Q: The target is a bacterial DinB-like domain-containing protein: MTPQELFEDAARRPTQVARQVLEGVQLGVLHTMPGGTSNSVAWLVWHAARQQDAQVARLAGTEEVWSGQGWNERFGLDLPDSSMGFGHRPEDVARVRVTSAELLQDYLDAVVERTVDYVRGLTDAQLDEVVDRSWDPPVTRGVRLVSTVDDAAQHLGQAAYVRGLVDGGWSGPY

The starting minibinder is: MTFEEFQAELEAKVAALGKTLADVRIQELLGLTPEDAAAFKAALEARGVSPASFTPEQYAFLAAQLRDPESRAQFDEILRR

Co-folded model of the target and the binder:
């Protein structure tokens, strides 16, 4: 197993979690913010995709999937086009509203496919290449890529928890 | 100030120097003293935050939140969200 193959297996797992979390969900549930201030399912899934998209685009030196494939227009959010969730307040979370759960899933899937395609084109030397020297220790390309998958997994786990809180009768995949 | 506004201002400042964000030490650009840098590092370590979690611009924004007592609560909100 190559590092690239190992990464691909990990990178695809958040899309599977999202399918379970989004199955049968009503739009009102998607947008419910626990306690009025906490992250909604819609925001959590959108943010998981947006942060990975932005990070991979930066590493690859390419346009984000968000703008490059017109997801920004399809989502039509009342937020700056460059917004990806970092630094959001409750009023920003409330602005992440979608017309369907499938839109969230399809965008996440597109981002993960781009991520896997990017990683498949990398050599082992490129994975070890330093991409950020601002802090000690320096951050390598591989470590940054792992961080994007880790962040997506954590946010999708939170999405499952939030759905359980706000959607009475939902018990998850089990 | 939003992160996007902060980033645009940071990029503009760096461009005025004839450079890019890759060419600068953001800690120096923000005027972080050794004491500020140590406090910021300690705050991240206490929360289990890895340098790999955020871009340099995002770390700079977090440092700015921590440094201003009026925005200290925002530091924790950003990390929690």
């Amino acid at each position: 197993m190559t590092p690239q193959e190992l990464f691909e297996d990990a990178a695809r797992r958040p899309t599977q979690v999202a399918r379970q979390v989004l199955e049968g969900v009503q739009l009102g549930v998607l947008h419910t913010m626990p306690g009025g201030t906490s992250n909604s399912v819609a925001w959590l899934v959108w943010h998981a995709a947006r942060q990975q998209d932005a990070q991979v685009a930066r590493l690859a030196g390419t346009e984000e999937v968000w703008s490059g494939q017109g997801w920004n227009e399809r989502f039509g959010l009342d937020l700056p086009d460059s917004s990806m969730g970092f630094g959001h307040r409750p009023e920003d979370v409330a602005r992440v509203r979608v017309t369907s759960a499938e839109l969230l899933q399809d965008y996440l899937d597109a981002v993960v496919e781009r991520t896997v395609d990017y990683v498949r084109g990398l050599t082992d030397a490129q994975l070890d290449e330093v991409v950020d020297r601002s802090w000690d220790p320096p951050v390598t390309r591989g470590v940054r890529l792992v961080s994007t998958v880790d962040d997506a997994a954590q946010h999708l786990g939170q999405a499952a928890y939030v759905r359980g809180l706000v959607d009475g009768g939902w018990s998850g995949p089990y | 100030m939003t992160f996007e506004e902060f980033q645009a201002e940071l990029e503009a400042k760096v461009a005025a120097l004839g450079k890019t964000l890759a060419d600068v030490r953001i800690q120096e650009l923000l005027g972080l003293t050794p004491e500020d840098a140590a406090a910021f590092k300690a705050a991240l370590e206490a929360r289990g935050v890895s340098p790999a979690s955020f871009t340099p611009e995002q770390y700079a924004f977090l440092a700015a939140q921590l440094r201003d007592p009026e925005s200290r609560a925002q530091f924790d909100e950003i990390l929690r969200r």

A: Every structure and binding outcome here is a prediction, with no measurement behind it.

Q: If we make E4Q, Q27N and R81S in the binder, do we lose affinity?

A: Yes, predicted affinity falls sharply. Binder R81 hydrogen-bonds to target N39 and the backbones of T37 and H88, and lies against target W43 and V93. Serine keeps only the W43 contact. Binder Q4 also draws away from target S82 and S83, so the lost arginine is a likely cause, though not an isolated one.

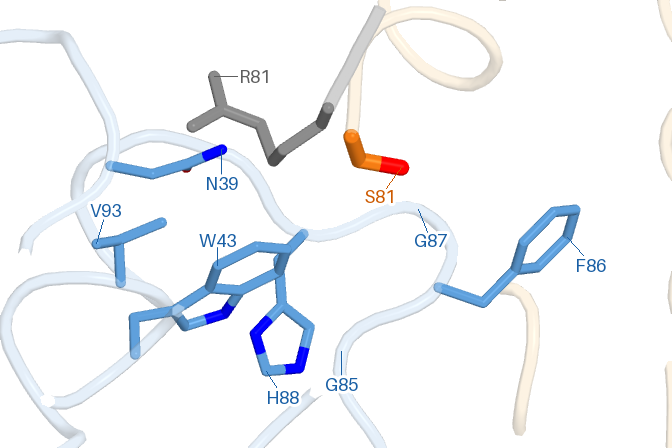
R81S near target N39, W43 and H88, with the old side chain gray, the new one orange and target residues blue. In every panel, a dashed line is a polar contact in that particular model; the text counts only contacts that most of the models share.

Q: Do Q74I, I78L and R81G improve or worsen binding?

A: They worsen predicted binding greatly. No reliable pose emerges, so the new contacts are unknown. Glycine has no side chain to replace the bonds of R81, and leucine may disturb the fit of I78 against target F86 and G87.

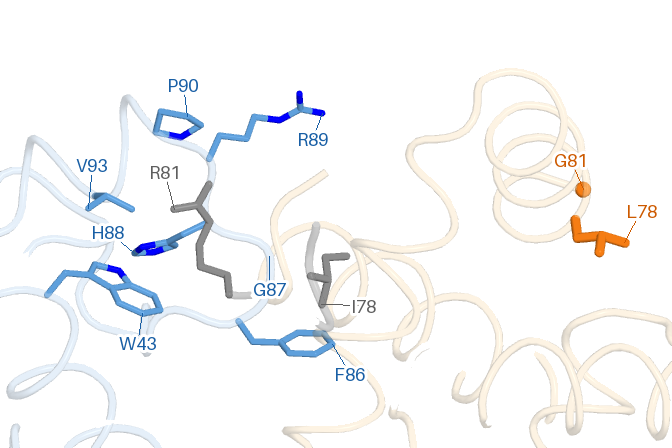
R81G and I78L laid onto the earlier pose, beside target W43, F86 and H88.

Q: Do Q27T, A52Q and Q58F make this a better binder?

A: No, a far worse one in the prediction. Binder T27 gains contact with target W135, but position 52 loses target V139 and its backbone hydrogen bond to target R144. Binder F58 still meets target F86, while binder F54, L62 and I78 all lose it. The bulkier side chains may crowd their neighbours off that ring.

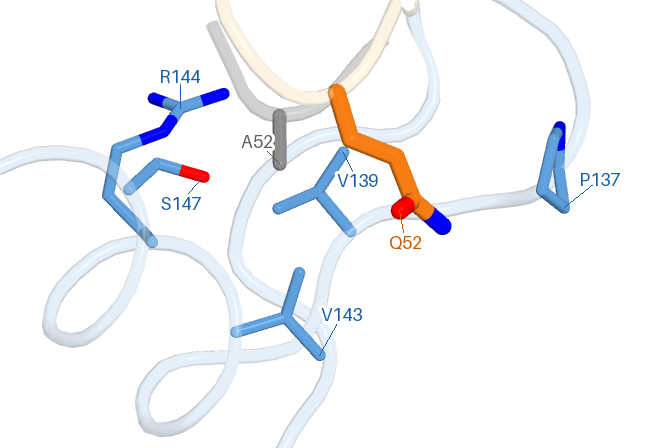
A52Q beside target V139, V143, R144 and S147.

Q: Does the variant with A37K, F40L and Y59A lose or gain affinity?

A: It gains predicted affinity and becomes the current lead. Around target W135, binder L40 settles in where phenylalanine only grazed, A59 gives up most of the tyrosine's contact, and K37 just comes within reach. Binder E4 also gains a hydrogen bond to target S83. Smaller nonpolar side chains may accommodate the broad tryptophan ring better, but no single substitution can take the credit.

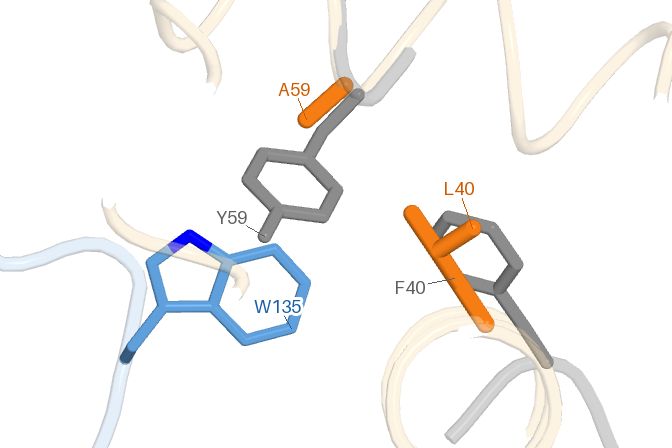
F40L and Y59A around target W135.

Q: Do F54Y, P56N and R81I leave binding intact?

A: No, they badly impair modelled binding. Binder Y54 keeps the phenylalanine's contacts, and N56 forms hydrogen bonds to target D132 and S134. Binder I81, however, has no lasting contact. The new bonds apparently cannot make up for the arginine's polar network.

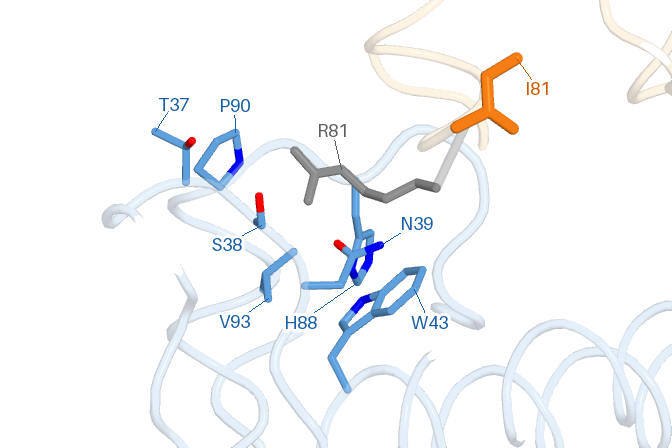
R81I near target T37, N39, W43 and H88.

Q: Would you expect V14A, Q27S and A64L to destabilise the complex?

A: No, the complex is predicted to be stabilised, and this becomes the current lead. None of the new residues holds the target, and position 27 drops its faint contact with target S134 and W135. The backbone of binder R81 gains a hydrogen bond to target N39, while binder Q74 loses one to target G87. These contacts don't clearly explain the gain.

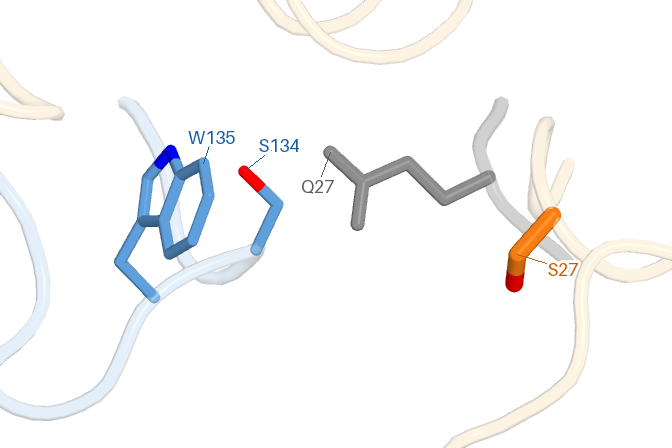
Q27S near target S134 and W135.

Q: If we make E4D, K37I and A52D, do we lose affinity?

A: Yes, computed affinity falls. Binder D4 keeps its contacts, and D52 adds a hydrogen bond to target S147. But binder K37 donates a hydrogen bond to the backbone of target S134 and rests against target W135, and isoleucine does neither. That loss, or the cost of partly burying the charge of D52, may outweigh the gains.

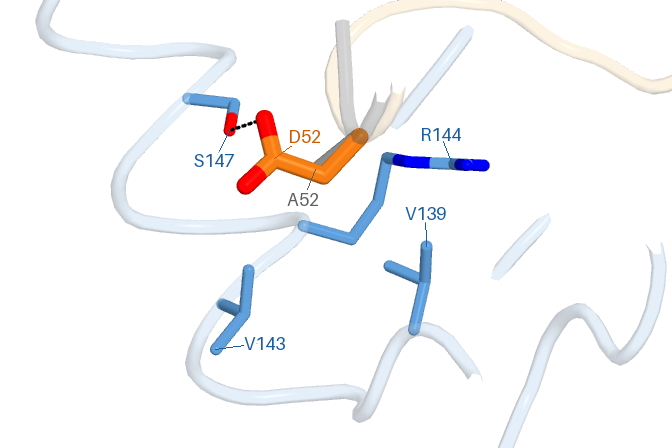
A52D beside target V139, V143, R144 and S147.

Q: Can you tell me whether K37Y, K41F and F54L improve or worsen binding?

A: They are predicted to worsen it severely. The binder's lysines hydrogen-bond to the target backbone at S134 and D136, and the aromatic replacements lose those bonds. Binder L54 keeps its backbone bond to target R144 but leaves target F86, suggesting that leucine is a poor stand-in for a ring there.

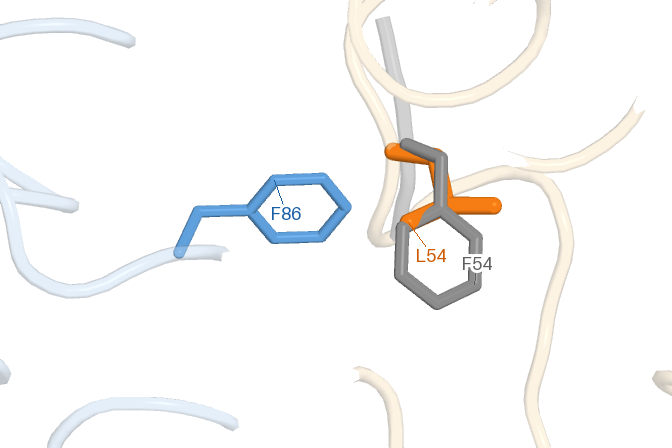
F54L beside target F86.

Q: Do T2S, Q7Y and L44I make a better binder?

A: Yes, by prediction, and they carry forward into the current lead. Binder positions 2 and 7 stay clear of the target. Binder I44 sits against target W135, which leucine only brushed, and the backbones of binder P51 and S53 gain hydrogen bonds to target W135 and Q55, respectively. The different branching of isoleucine may suit the ring, though this round doesn't isolate it.

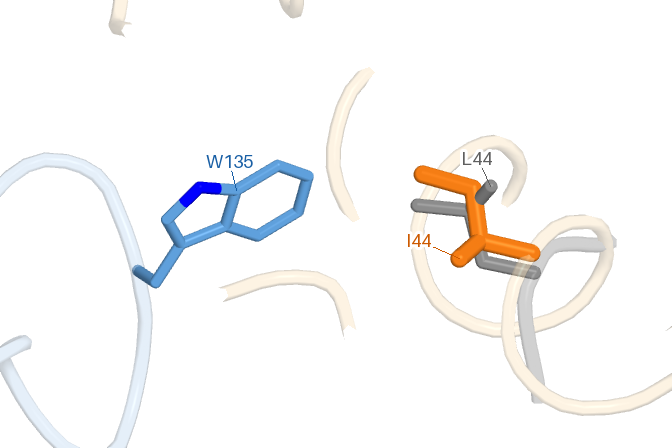
L44I beside target W135.

Q: With P51R, F54Y and R81L, is affinity lost or gained relative to the current lead?

A: A great deal of predicted affinity is lost. Binder L81 retains only a backbone bond to target H155. Binder R51 forms a salt bridge with target D132 but comes close to the positive charge of target R144, and binder K41 and I44 lose their contact with target W135. Y54 keeps its contacts, so the other substitutions look more responsible.

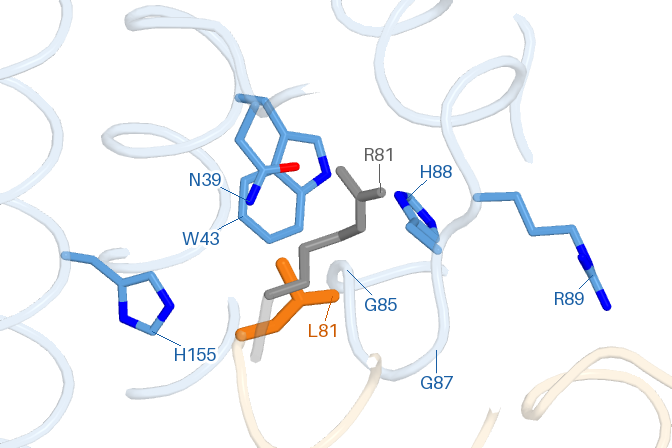
R81L near target N39, W43, H88 and H155.

Q: Do A22E, Q65L and I78T leave binding intact?

A: Yes, predicted binding is essentially untouched, and the current lead stays. Binder positions 22 and 65 have no stable contact before or after. T78 meets target F86 and G87 as isoleucine does, perhaps because threonine is similarly branched and still offers a methyl group.

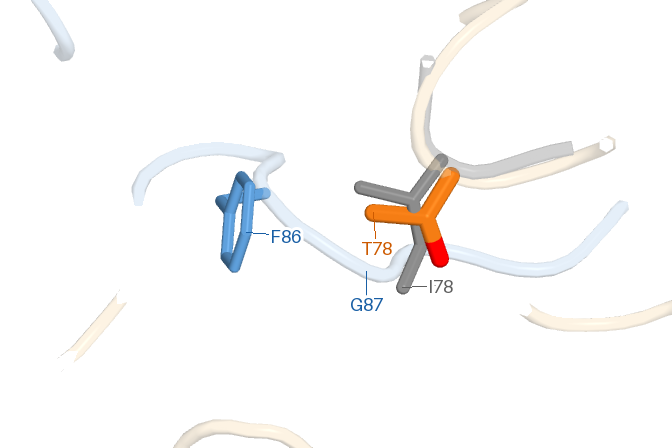
I78T beside target F86 and G87.

Q: Would you expect L17R, T55S and I78K to destabilise the complex?

A: Yes, the modelled complex is strongly destabilised. Binder R17 makes no lasting contact, S55 loses target R58, and K78 keeps target G87 but loses F86. Binder K37 and S53 also lose hydrogen bonds. The missing threonine methyl and a charge beside a nonpolar ring could both contribute.

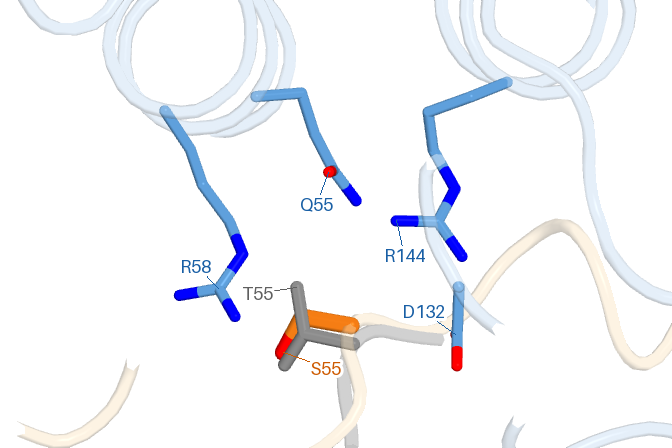
T55S near target Q55, R58 and R144.

Q: If we make K41N, S53H and T55R, do we lose affinity?

A: Yes, affinity is predicted to fall. The shorter N41 still touches target W135 but loses the bond to the target's D136 backbone. Binder H53 adds contact with target D151, and binder R55 hydrogen-bonds to target Q55, but it also puts positive charge beside target R58. Repulsion and the lost lysine bond may outweigh those additions.

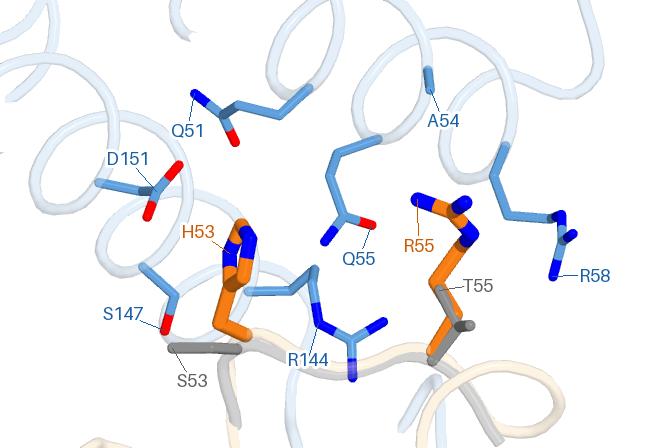
T55R and S53H near target Q55, R58 and D151.

Q: Do A22E, E28D and S71K improve or worsen binding?

A: Neither; the prediction looks neutral, so they aren't carried forward. None of these binder positions engages the target before or after, which probably explains why the altered charges matter little.

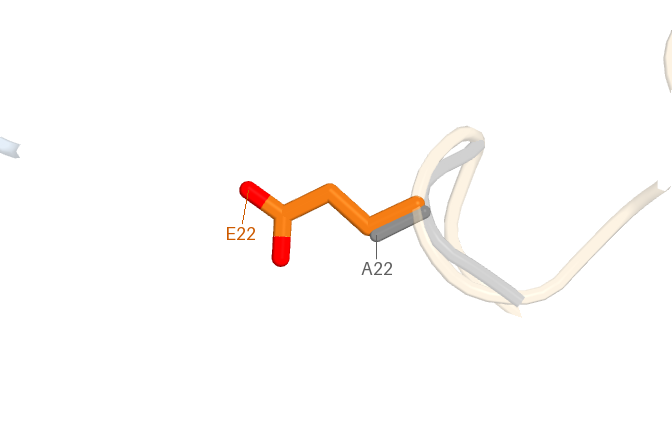
A22E, with no target residue close enough to draw.

Q: Do K37V, T55S and P56N make this a better binder?

A: No, it is predicted to be worse. Binder V37 keeps contact with target W135, but its side chain cannot bond to the backbone of target S134. Binder S55 only skims target R58, and N56 trades contact with target D132 for a hydrogen bond to S134. That new bond seems too little compensation.

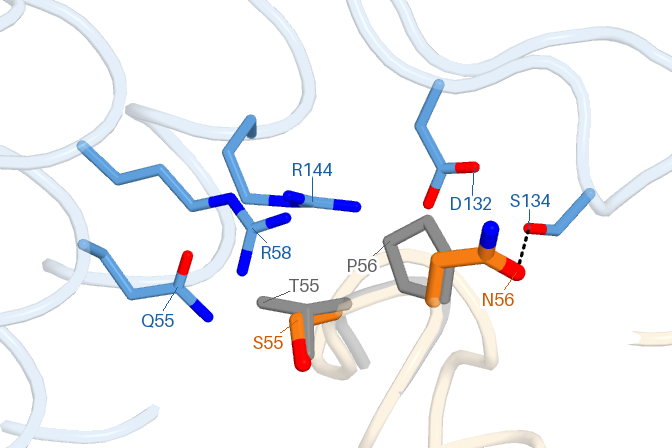
T55S and P56N near target R58, D132 and S134.

Q: Does the variant with P56N, Q74L and I78K lose or gain affinity?

A: It loses heavily in predicted affinity. With no trustworthy pose, only the old contacts offer clues. Leucine cannot reproduce the hydrogen bond from binder Q74 to target R89, lysine would bring charge to target F86, and removing the proline may loosen the start of the binder's fourth helix.

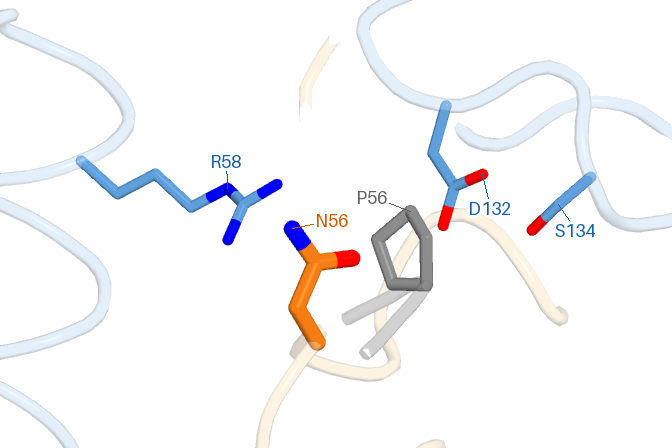
P56N laid onto the earlier pose, near target R58, D132 and S134.

Q: Do E4D, F54I and L62Y leave binding intact?

A: No, computed binding is greatly impaired, and the binder shifts. Its positions 54 and 62 both leave target F86, and its K37 and K41 lose contact with target W135. New bonds form, including a salt bridge from binder R25 to target D136, without rescuing it. D4 loses the bond to target S83 but keeps it in an earlier round, so disruption around F86 seems the likelier cause.

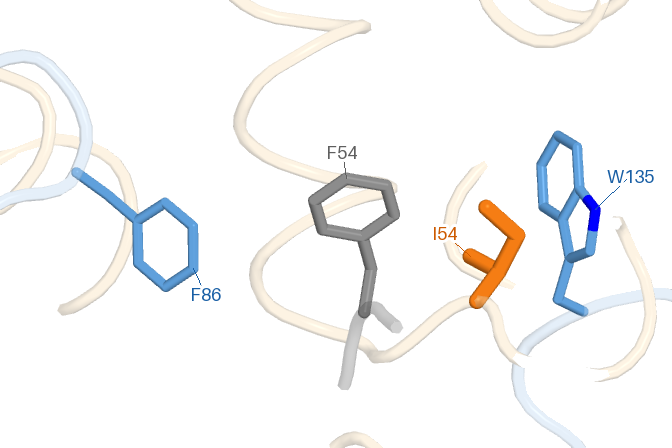
F54I near target F86 and W135.

Q: Which design comes out best overall?

A: The one carrying T2S, Q7Y, V14A, Q27S, A37K, F40L, L44I, Y59A and A64L, predicted to bind far better than the start: MSFEEFYAELEAKAAALGKTLADVRISELLGLTPEDKAALKAAIEARGVSPASFTPEQAAFLALQLRDPESRAQFDEILRR

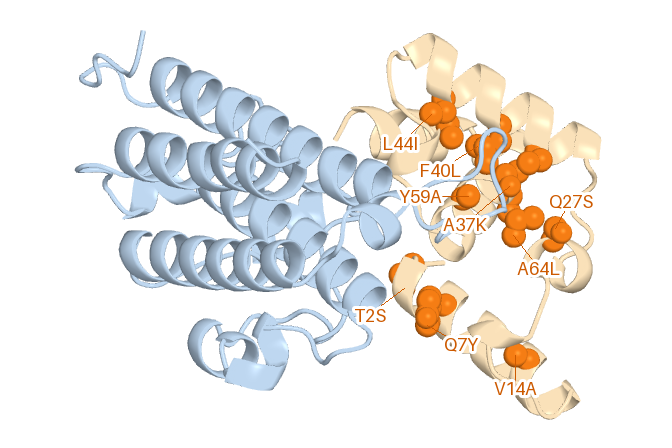
The final complex, with the target pale blue, the binder pale orange and side chains that differ from the start as orange spheres.

Q: What does this target want from a binder?

A: The predictions favor nonpolar contact around target F86 and W135. Binder F3, F54, Q58, F61, L62 and I78 surround F86, with a ring apparently preferred at 54 and threonine tolerated at 78. Binder L40, I44, P51 and A59 surround W135, while K37 and K41 lie along it and bond to the nearby target backbone.

They also favor arginine at binder position 81, reaching target T37, N39, W43 and H88; every variant replacing it fares far worse. Further support comes from binder E57 pairing with target R58, binder E4 and Q74 bonding to target S83 and R89, and the backbone of binder residues 52 to 54 bonding to target R144 and Q55.

Because the substitutions come in groups, individual preferences remain inferences. With that limit, the predictions favor keeping binder T55, P56 and the lysines at 37 and 41, keeping position 52 small, and avoiding positive charge beside target R58, R144 or F86.